The target is a DUF4376 domain-containing protein from an unclassified Thioalkalivibrio.

Target sequence: MRKVTQAEIDEREKQKLIQRIARVRYEHETAGVTINGMQVATDRQSQALITGAFSSAKDAKETGEAWTIRWKSAGGWAELDADQMIDLGRAVRMHVQACFDREKELAEAVEAGSFTESMLDDGWPE

Starting minibinder: MNFLQLMMRAGDSADGLLELLQYMQNFIDRYGDGDGDDDDRDLVFWYRRLYPDFYEQYQEALARQQ

Here is the predicted structure of the unmutated complex.
Amino acid sequence: MRKVTQAEIDEREKQKLIQRIARVRYEHETAGVTINGMQVATDRQSQALITGAFSSAKDAKETGEAWTIRWKSAGGWAELDADQMIDLGRAVRMHVQACFDREKELAEAVEAGSFTESMLDDGWPE
Amino acid sequence: MNFLQLMMRAGDSADGLLELLQYMQNFIDRYGDGDGDDDDRDLVFWYRRLYPDFYEQYQEALARQQ
Repeated sequence: MRKVTQAEIDEREKQKLIQRIARVRYEHETAGVTINGMQVATDRQSQALITGAFSSAKDAKETGEAWTIRWKSAGGWAELDADQMIDLGRAVRMHVQACFDREKELAEAVEAGSFTESMLDDGWPE
Repeated sequence: MNFLQLMMRAGDSADGLLELLQYMQNFIDRYGDGDGDDDDRDLVFWYRRLYPDFYEQYQEALARQQ
């Protein structure tokens, strides 16, 4: 019973590895990030709340409205003004982008045949 | 109504989530080719990132109505 070629087996194993890289990227993306001493949650729900706060802070700056938000971190509550919230949102974006940039690098290494398991342990943003 | 207000209002309501998704898509359509300022581009990034999550929530809300 030989329905699958060696080329098809090789492609399936490559796709499994690419999916594993995506799962490791997701773990790093959502593990949180420390920004200026504040530990910021980066799970998907937290990313949505950050986006909402970022959008609100941007609107307030455009209209000149005084704006603050109380933000919960692992170390307790912090009060942020609009500039601080925009900086926080941008730093979280940079973290997420760095995770995807590393995923792309690893996926390219898989396609080129240069991927090694130890590469999964390095290069992720902190 | 802004993104934060729409997001908080939507909860797990199919109608509210659809309104939120339409808002995000309209923003992406307007600014997705690099128009606007840096903050607009950051919002395009986030809306693109979050759209699948809210779309899944919308599909789950529709299933609950059945």

All structures and binding effects described here are computed predictions, and none is an experimental measurement.

## Round 1

Problem: What does D42R+F45Q, in the binder's third helix, do to the starting design?

Solution: The calculation strongly disfavors it. Binder Asp42 forms salt bridges with target Arg90 and Arg93, while binder Phe45 rests against target Arg93 and Val96. The variant has no reliable bound position. Charge repulsion and the missing ring could both contribute.

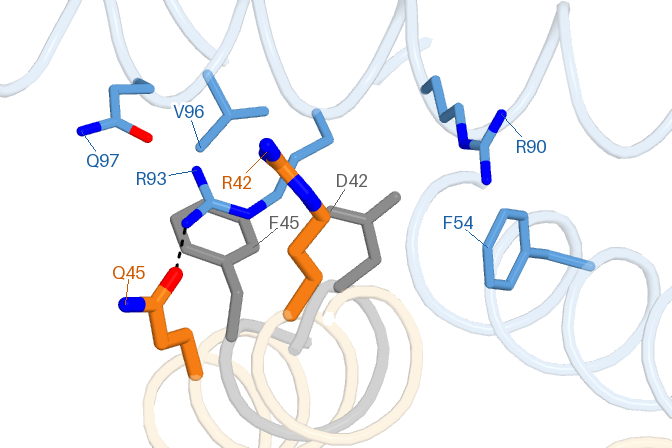
D42R+F45Q near target Arg90, Arg93 and Val96, with old side chains gray, new ones orange and target residues blue. In every panel, a dashed line is a polar contact in that particular model; the description keeps to bonds found in a majority of the models.

## Round 2

Problem: How does R30E, a charge reversal in helix 2, compare with the start?

Solution: It is predicted to improve binding and becomes the running best. Neither arginine nor glutamate keeps in contact with the target here, so the contacts do not explain the gain.

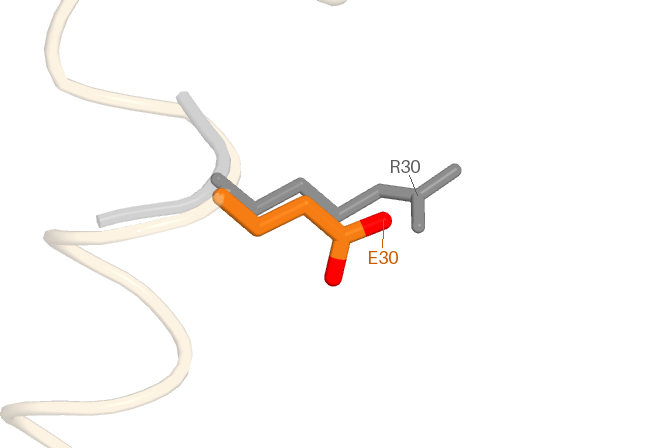
R30E, with no target residue close enough to draw.

## Round 3

Problem: With Glu30 in the binder, what follows from R49W+L50D in helix 3?

Solution: Predicted binding is greatly impaired. Binder Arg49 pairs with target Glu29, and binder Leu50 lies against target Gln47, Ala48 and Thr51. The variant cannot be placed with confidence. Tryptophan's bulk may interfere, as may burying aspartate's charge against uncharged residues.

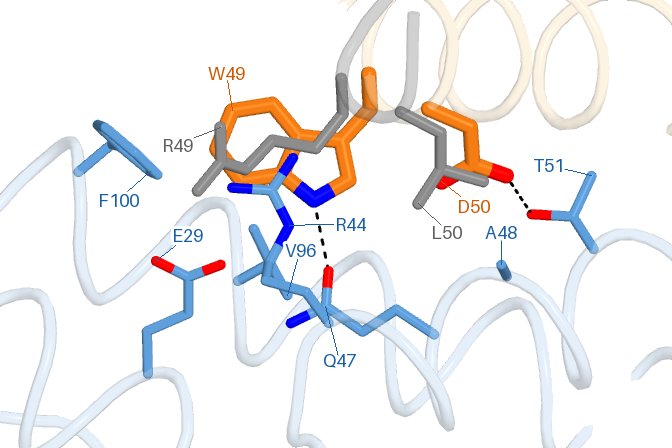
R49W+L50D beside target Glu29, Arg44, Ala48 and Phe100.

## Round 4

Problem: How does L43Q, in helix 3, fare?

Solution: It is strongly disfavored by the calculation. Binder Leu43 nestles against target Phe54, Ser55 and Lys58, and with glutamine no dependable complex emerges. The side chains are similar in size, suggesting that a polar amide suits this patch poorly.

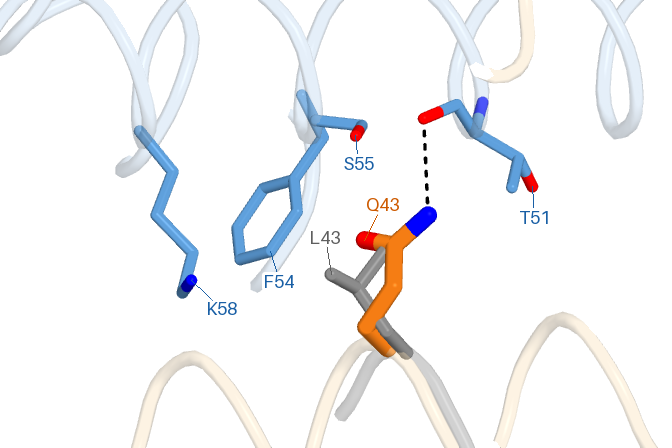
L43Q with target Thr51, Phe54, Ser55 and Lys58.

## Round 5

Problem: What is the effect of R49F alone?

Solution: The change is predicted to impair binding severely. Phenylalanine still touches target Arg44 and Phe100, adds Val96 and removes a positive charge near Arg25 and Arg44. However, it loses the salt bridge to target Glu29 and a backbone hydrogen bond with Arg44. A rigid aromatic ring may fit poorly here, though the contacts do not settle the cause.

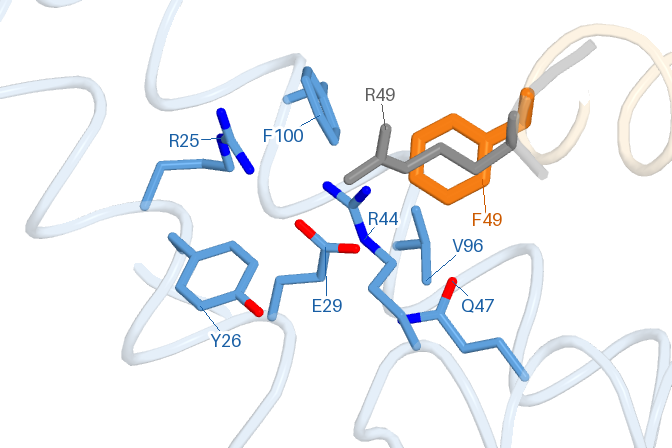
R49F among target Glu29, Arg44, Val96 and Phe100.

## Round 6

Problem: How does L43M+R49L, both in helix 3, compare with the running best?

Solution: The calculation disfavors it by a wide margin. Binder Met43 trades contact with target Lys58 for Thr51. Binder Leu49 stays against target Arg44 and Phe100 without arginine's polar bonds. Nearby, target Lys58 switches its salt bridge from binder Asp40 to Asp39, which leaves target Phe54 and approaches the like charge of Glu62. Neither change can be blamed separately.

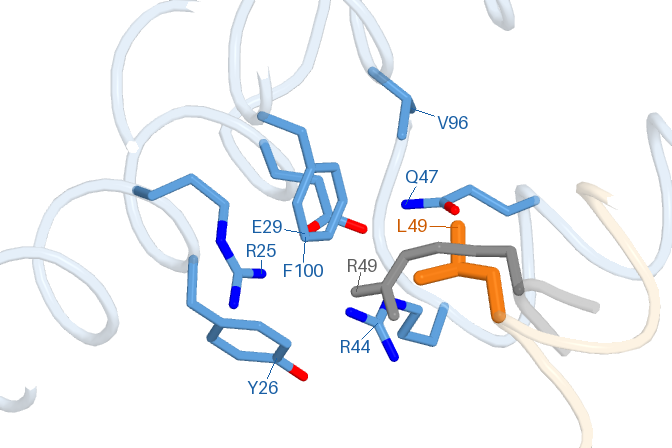
R49L with target Arg25, Glu29, Arg44 and Phe100.

## Round 7

Problem: What happens with D37E+L50D, in a loop and helix 3 respectively?

Solution: A large loss of binding is predicted. Binder Asp37 sits near the like charge of target Glu62, and glutamate keeps that charge. No trustworthy bound structure is found. As in round 3, replacing binder Leu50's nonpolar contact with an acid is a plausible cause, but it is not isolated.

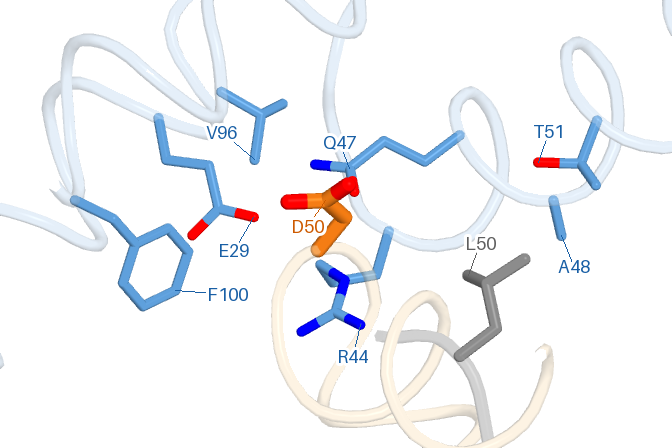
L50D, overlaid on the earlier design's pose, near target Gln47, Ala48 and Thr51.

## Round 8

Problem: What does the calculation make of F45S+L50I in helix 3?

Solution: It strongly disfavors the pair. Binder Ser45 has no lasting contact where phenylalanine covers target Arg93 and Val96. Binder Ile50 gives up leucine's contacts and only grazes target Arg44, while binder Asp42 loses target Phe54 and Arg90. Serine is probably too small, and isoleucine's branching near the backbone may give it an unsuitable shape.

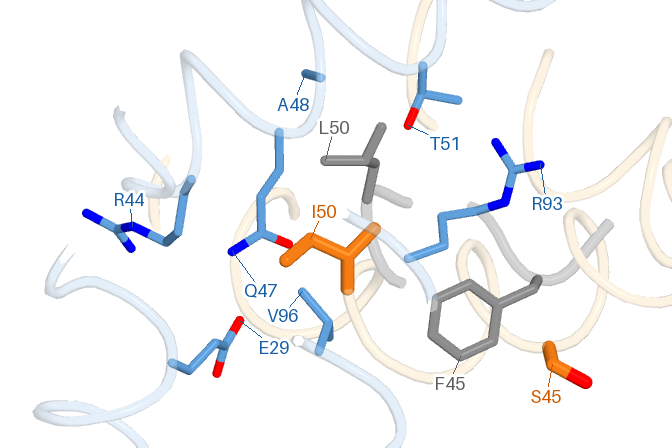
F45S+L50I with target Arg44, Ala48, Arg93 and Val96.

## Round 9

Problem: How does L4Y+R49L, spanning helices 1 and 3, turn out?

Solution: It is predicted to impair binding. Binder Tyr4 touches target Gly52 just as leucine does, so its larger ring finds no new partner. Binder Leu49 again keeps target Arg44 and Phe100 but lacks the bridge to Glu29. The cost could come from either change.

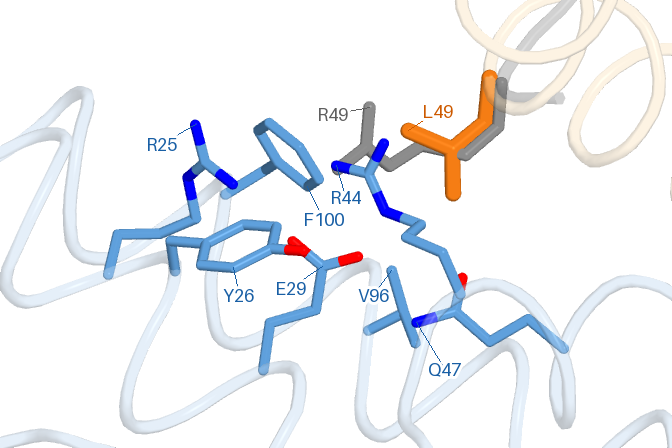
R49L near target Glu29, Arg44 and Phe100.

## Round 10

Problem: What results from D42V+Y47F in helix 3?

Solution: Modelled binding falls sharply, leaving the binder's placement uncertain. Valine cannot reproduce binder Asp42's salt bridges to target Arg90 and Arg93. Phenylalanine removes the hydroxyl of binder Tyr47, which lies against target Thr51. The lost charge pairing is a likely contributor, though the hydroxyl may also matter.

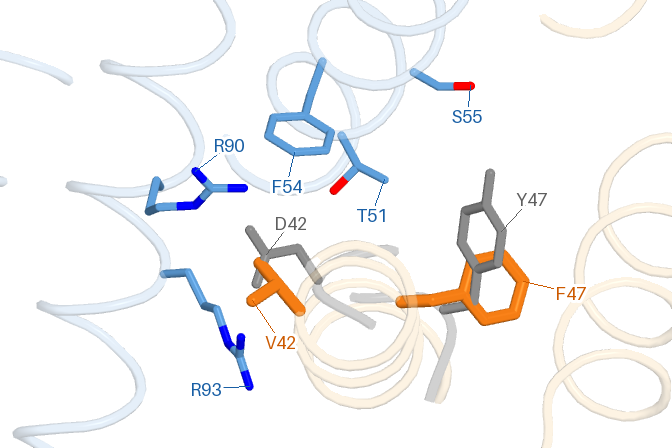
D42V+Y47F, overlaid on the earlier design's pose, with target Thr51, Arg90 and Arg93.

## Round 11

Problem: What does L4M+W46F, in helices 1 and 3, do?

Solution: The calculation favors it, and both changes join R30E in the running best. Binder Met4 keeps target Gly52 and also reaches Ala53. Binder Phe46 retains target Thr51, Val92 and Arg93, exchanging Gln47 and Val96 for Gly89. Binder Asp37 also gains a salt bridge to target Lys58. Flexible methionine, the smaller ring or both may fit the surface more comfortably.

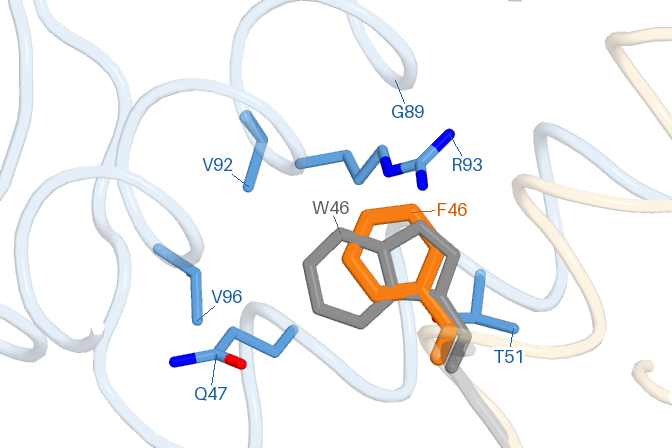
W46F among target Thr51, Gly89, Val92 and Arg93.

## Round 12

Problem: How does D29N, which removes a charge from helix 2, fare?

Solution: Predicted binding is essentially unchanged, and the running best keeps Asp29. Neither side chain engages the target consistently, which fits the neutral result.

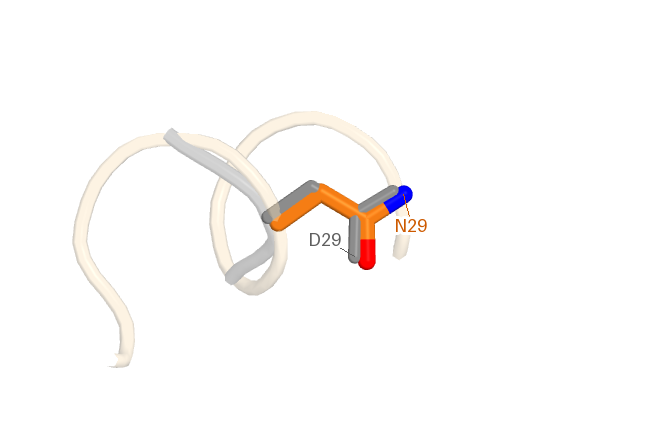
D29N, with no target residue within drawing distance.

## Round 13

Problem: What is the effect of Y47L in helix 3?

Solution: It is heavily disfavored by the calculation. Binder Tyr47 leans on target Thr51, and the leucine variant yields no convincing complex. That modest contact hardly explains so large an effect. The ring may also support the binder's own structure.

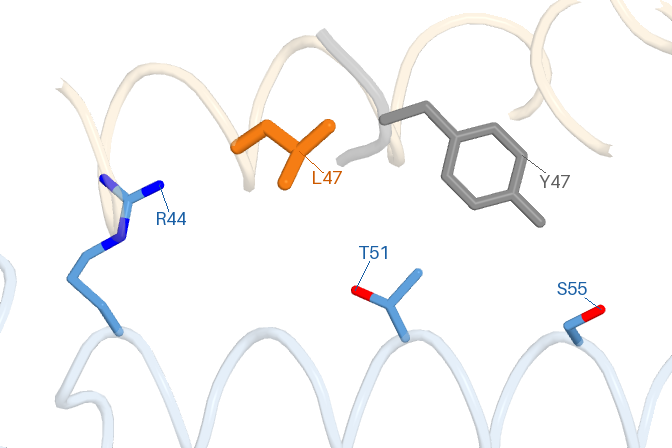
Y47L, overlaid on the earlier design's pose, with target Arg44, Thr51 and Ser55.

## Round 14

Problem: What follows from M7Y+Q57R, in helices 1 and 3?

Solution: The pair is predicted to impair binding greatly. Binder Tyr7 meets target Ala48 and Leu49 as methionine does, and binder position 57 has no persistent contact in either form. Meanwhile, binder Arg49 loses its bridge to target Glu29 and its packing against Arg44. An indirect shift is possible, but its source is unclear.

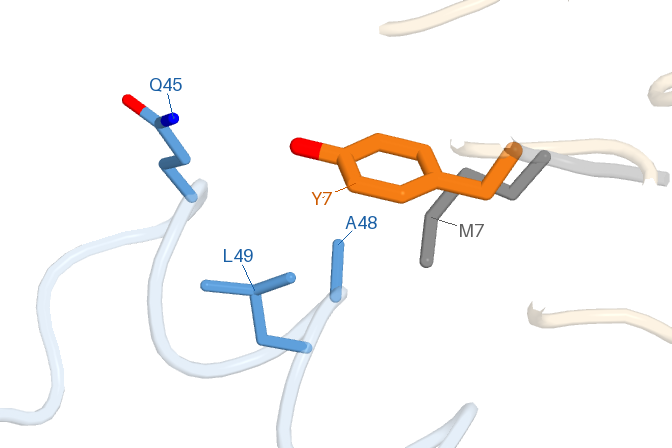
M7Y beside target Gln45, Ala48 and Leu49.

## Round 15

Problem: How does F3L, in helix 1, compare with the running best?

Solution: The calculation disfavors it. Binder Leu3 keeps target Thr51 and Gly52 and adds a backbone hydrogen bond to Ser55. Binder Asn2 and Met4 gain contacts too, while binder Arg49 stops packing against target Arg44. Phenylalanine's broad face may cover these small target residues well enough to outweigh the additions.

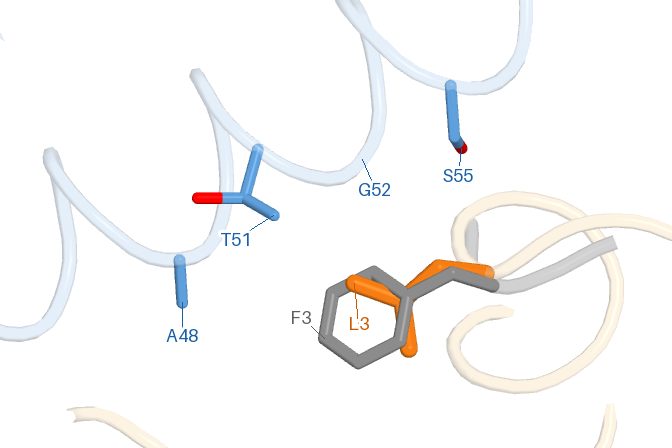
F3L with target Ala48, Thr51, Gly52 and Ser55.

## Round 16

Problem: What happens with D33N+R49L, in a loop and helix 3 respectively?

Solution: Binding is predicted to improve, and both changes enter the running best. Binder position 33 has no stable target contact before or after. Binder Leu49 lies against target Arg44 and Phe100, giving up the Glu29 bridge and the backbone hydrogen bond but removing a positive charge near Arg25 and Arg44. Relief of repulsion may help. Still, R49L also appears in disfavored pairs in rounds 6 and 9, so the gain may depend on D33N or on the changes adopted since.

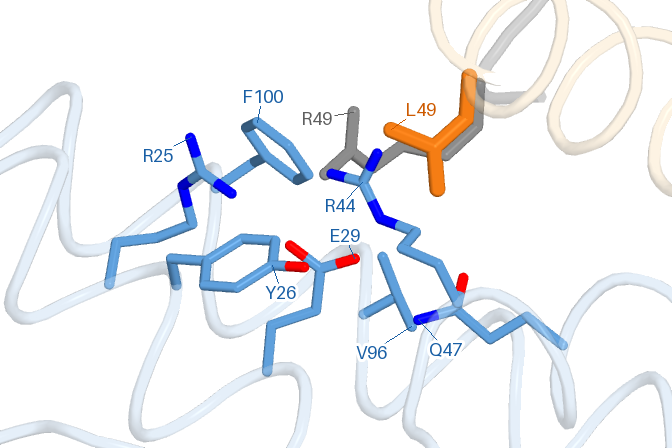
R49L among target Arg25, Glu29, Arg44 and Phe100.

## Round 17

Problem: What does D39E+F46Y, in helix 3, do?

Solution: The calculation shows no clear preference, so the running best stands. Binder Glu39 preserves aspartate's salt bridge to target Arg90 and also reaches Ile86. Binder Tyr46 hydrogen-bonds to the backbone of target Gly89 and Arg93 but loses Val92. The new bonds may merely offset lost packing and the cost of taking a hydroxyl out of water.

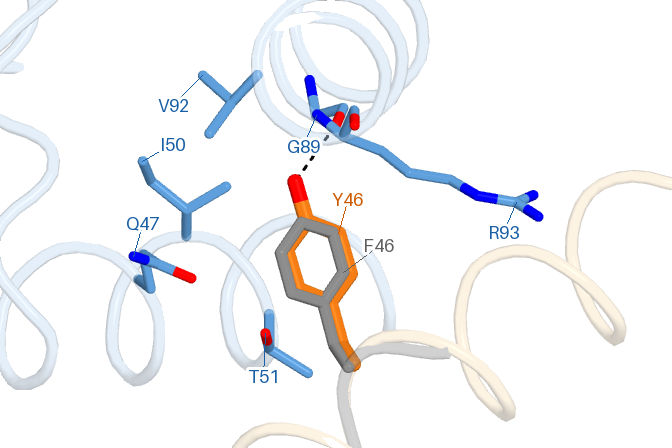
F46Y near target Thr51, Gly89, Val92 and Arg93.

## What the predictions favor

The best design overall carries L4M+R30E+D33N+W46F+R49L. It is strongly favored over the start by the calculation, and its interface is predicted with confidence.

Final sequence: MNFMQLMMRAGDSADGLLELLQYMQNFIDEYGNGDGDDDDRDLVFFYRLLYPDFYEQYQEALARQQ

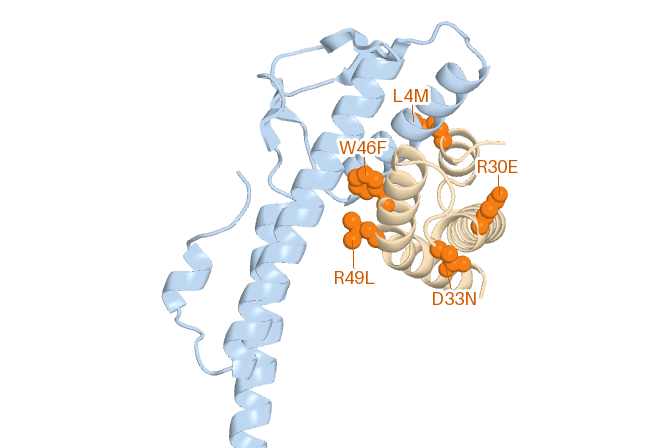
The final complex, with the target pale blue, the binder pale orange and side chains that differ from the start as orange spheres.

The predictions favor a nonpolar face on binder helix 3. Binder Leu43, Tyr47 and Leu50 cover the target helix running from Gln47 to Lys58, while binder Phe45 and Phe46 meet the region around target Arg93. Single changes support leucine over glutamine at binder position 43 and tyrosine over leucine at 47. Position 46 accommodates several aromatic rings. In helix 1, binder Phe3, Met4 and Met7 extend the coverage around target Ala48 and Gly52, with phenylalanine preferred to leucine at position 3.

Acidic residues border this face in the favored models. Binder Asp39 and Asp42 pair with target Arg90, and Asp42 also with target Arg93. Binder Asp37 and Asp40 pair with target Lys58, and binder Asp53 with target Arg44. Away from the interface, glutamate is favored over arginine at binder position 30.

The predictions allow arginine or, in a suitable context, leucine at binder position 49, but argue against an aromatic ring there. On the less certain evidence of paired changes, they also discourage removing the binder's acid at 42, putting a polar side chain at 45, replacing Leu50 with aspartate or isoleucine, and placing tyrosine at 4 or 7.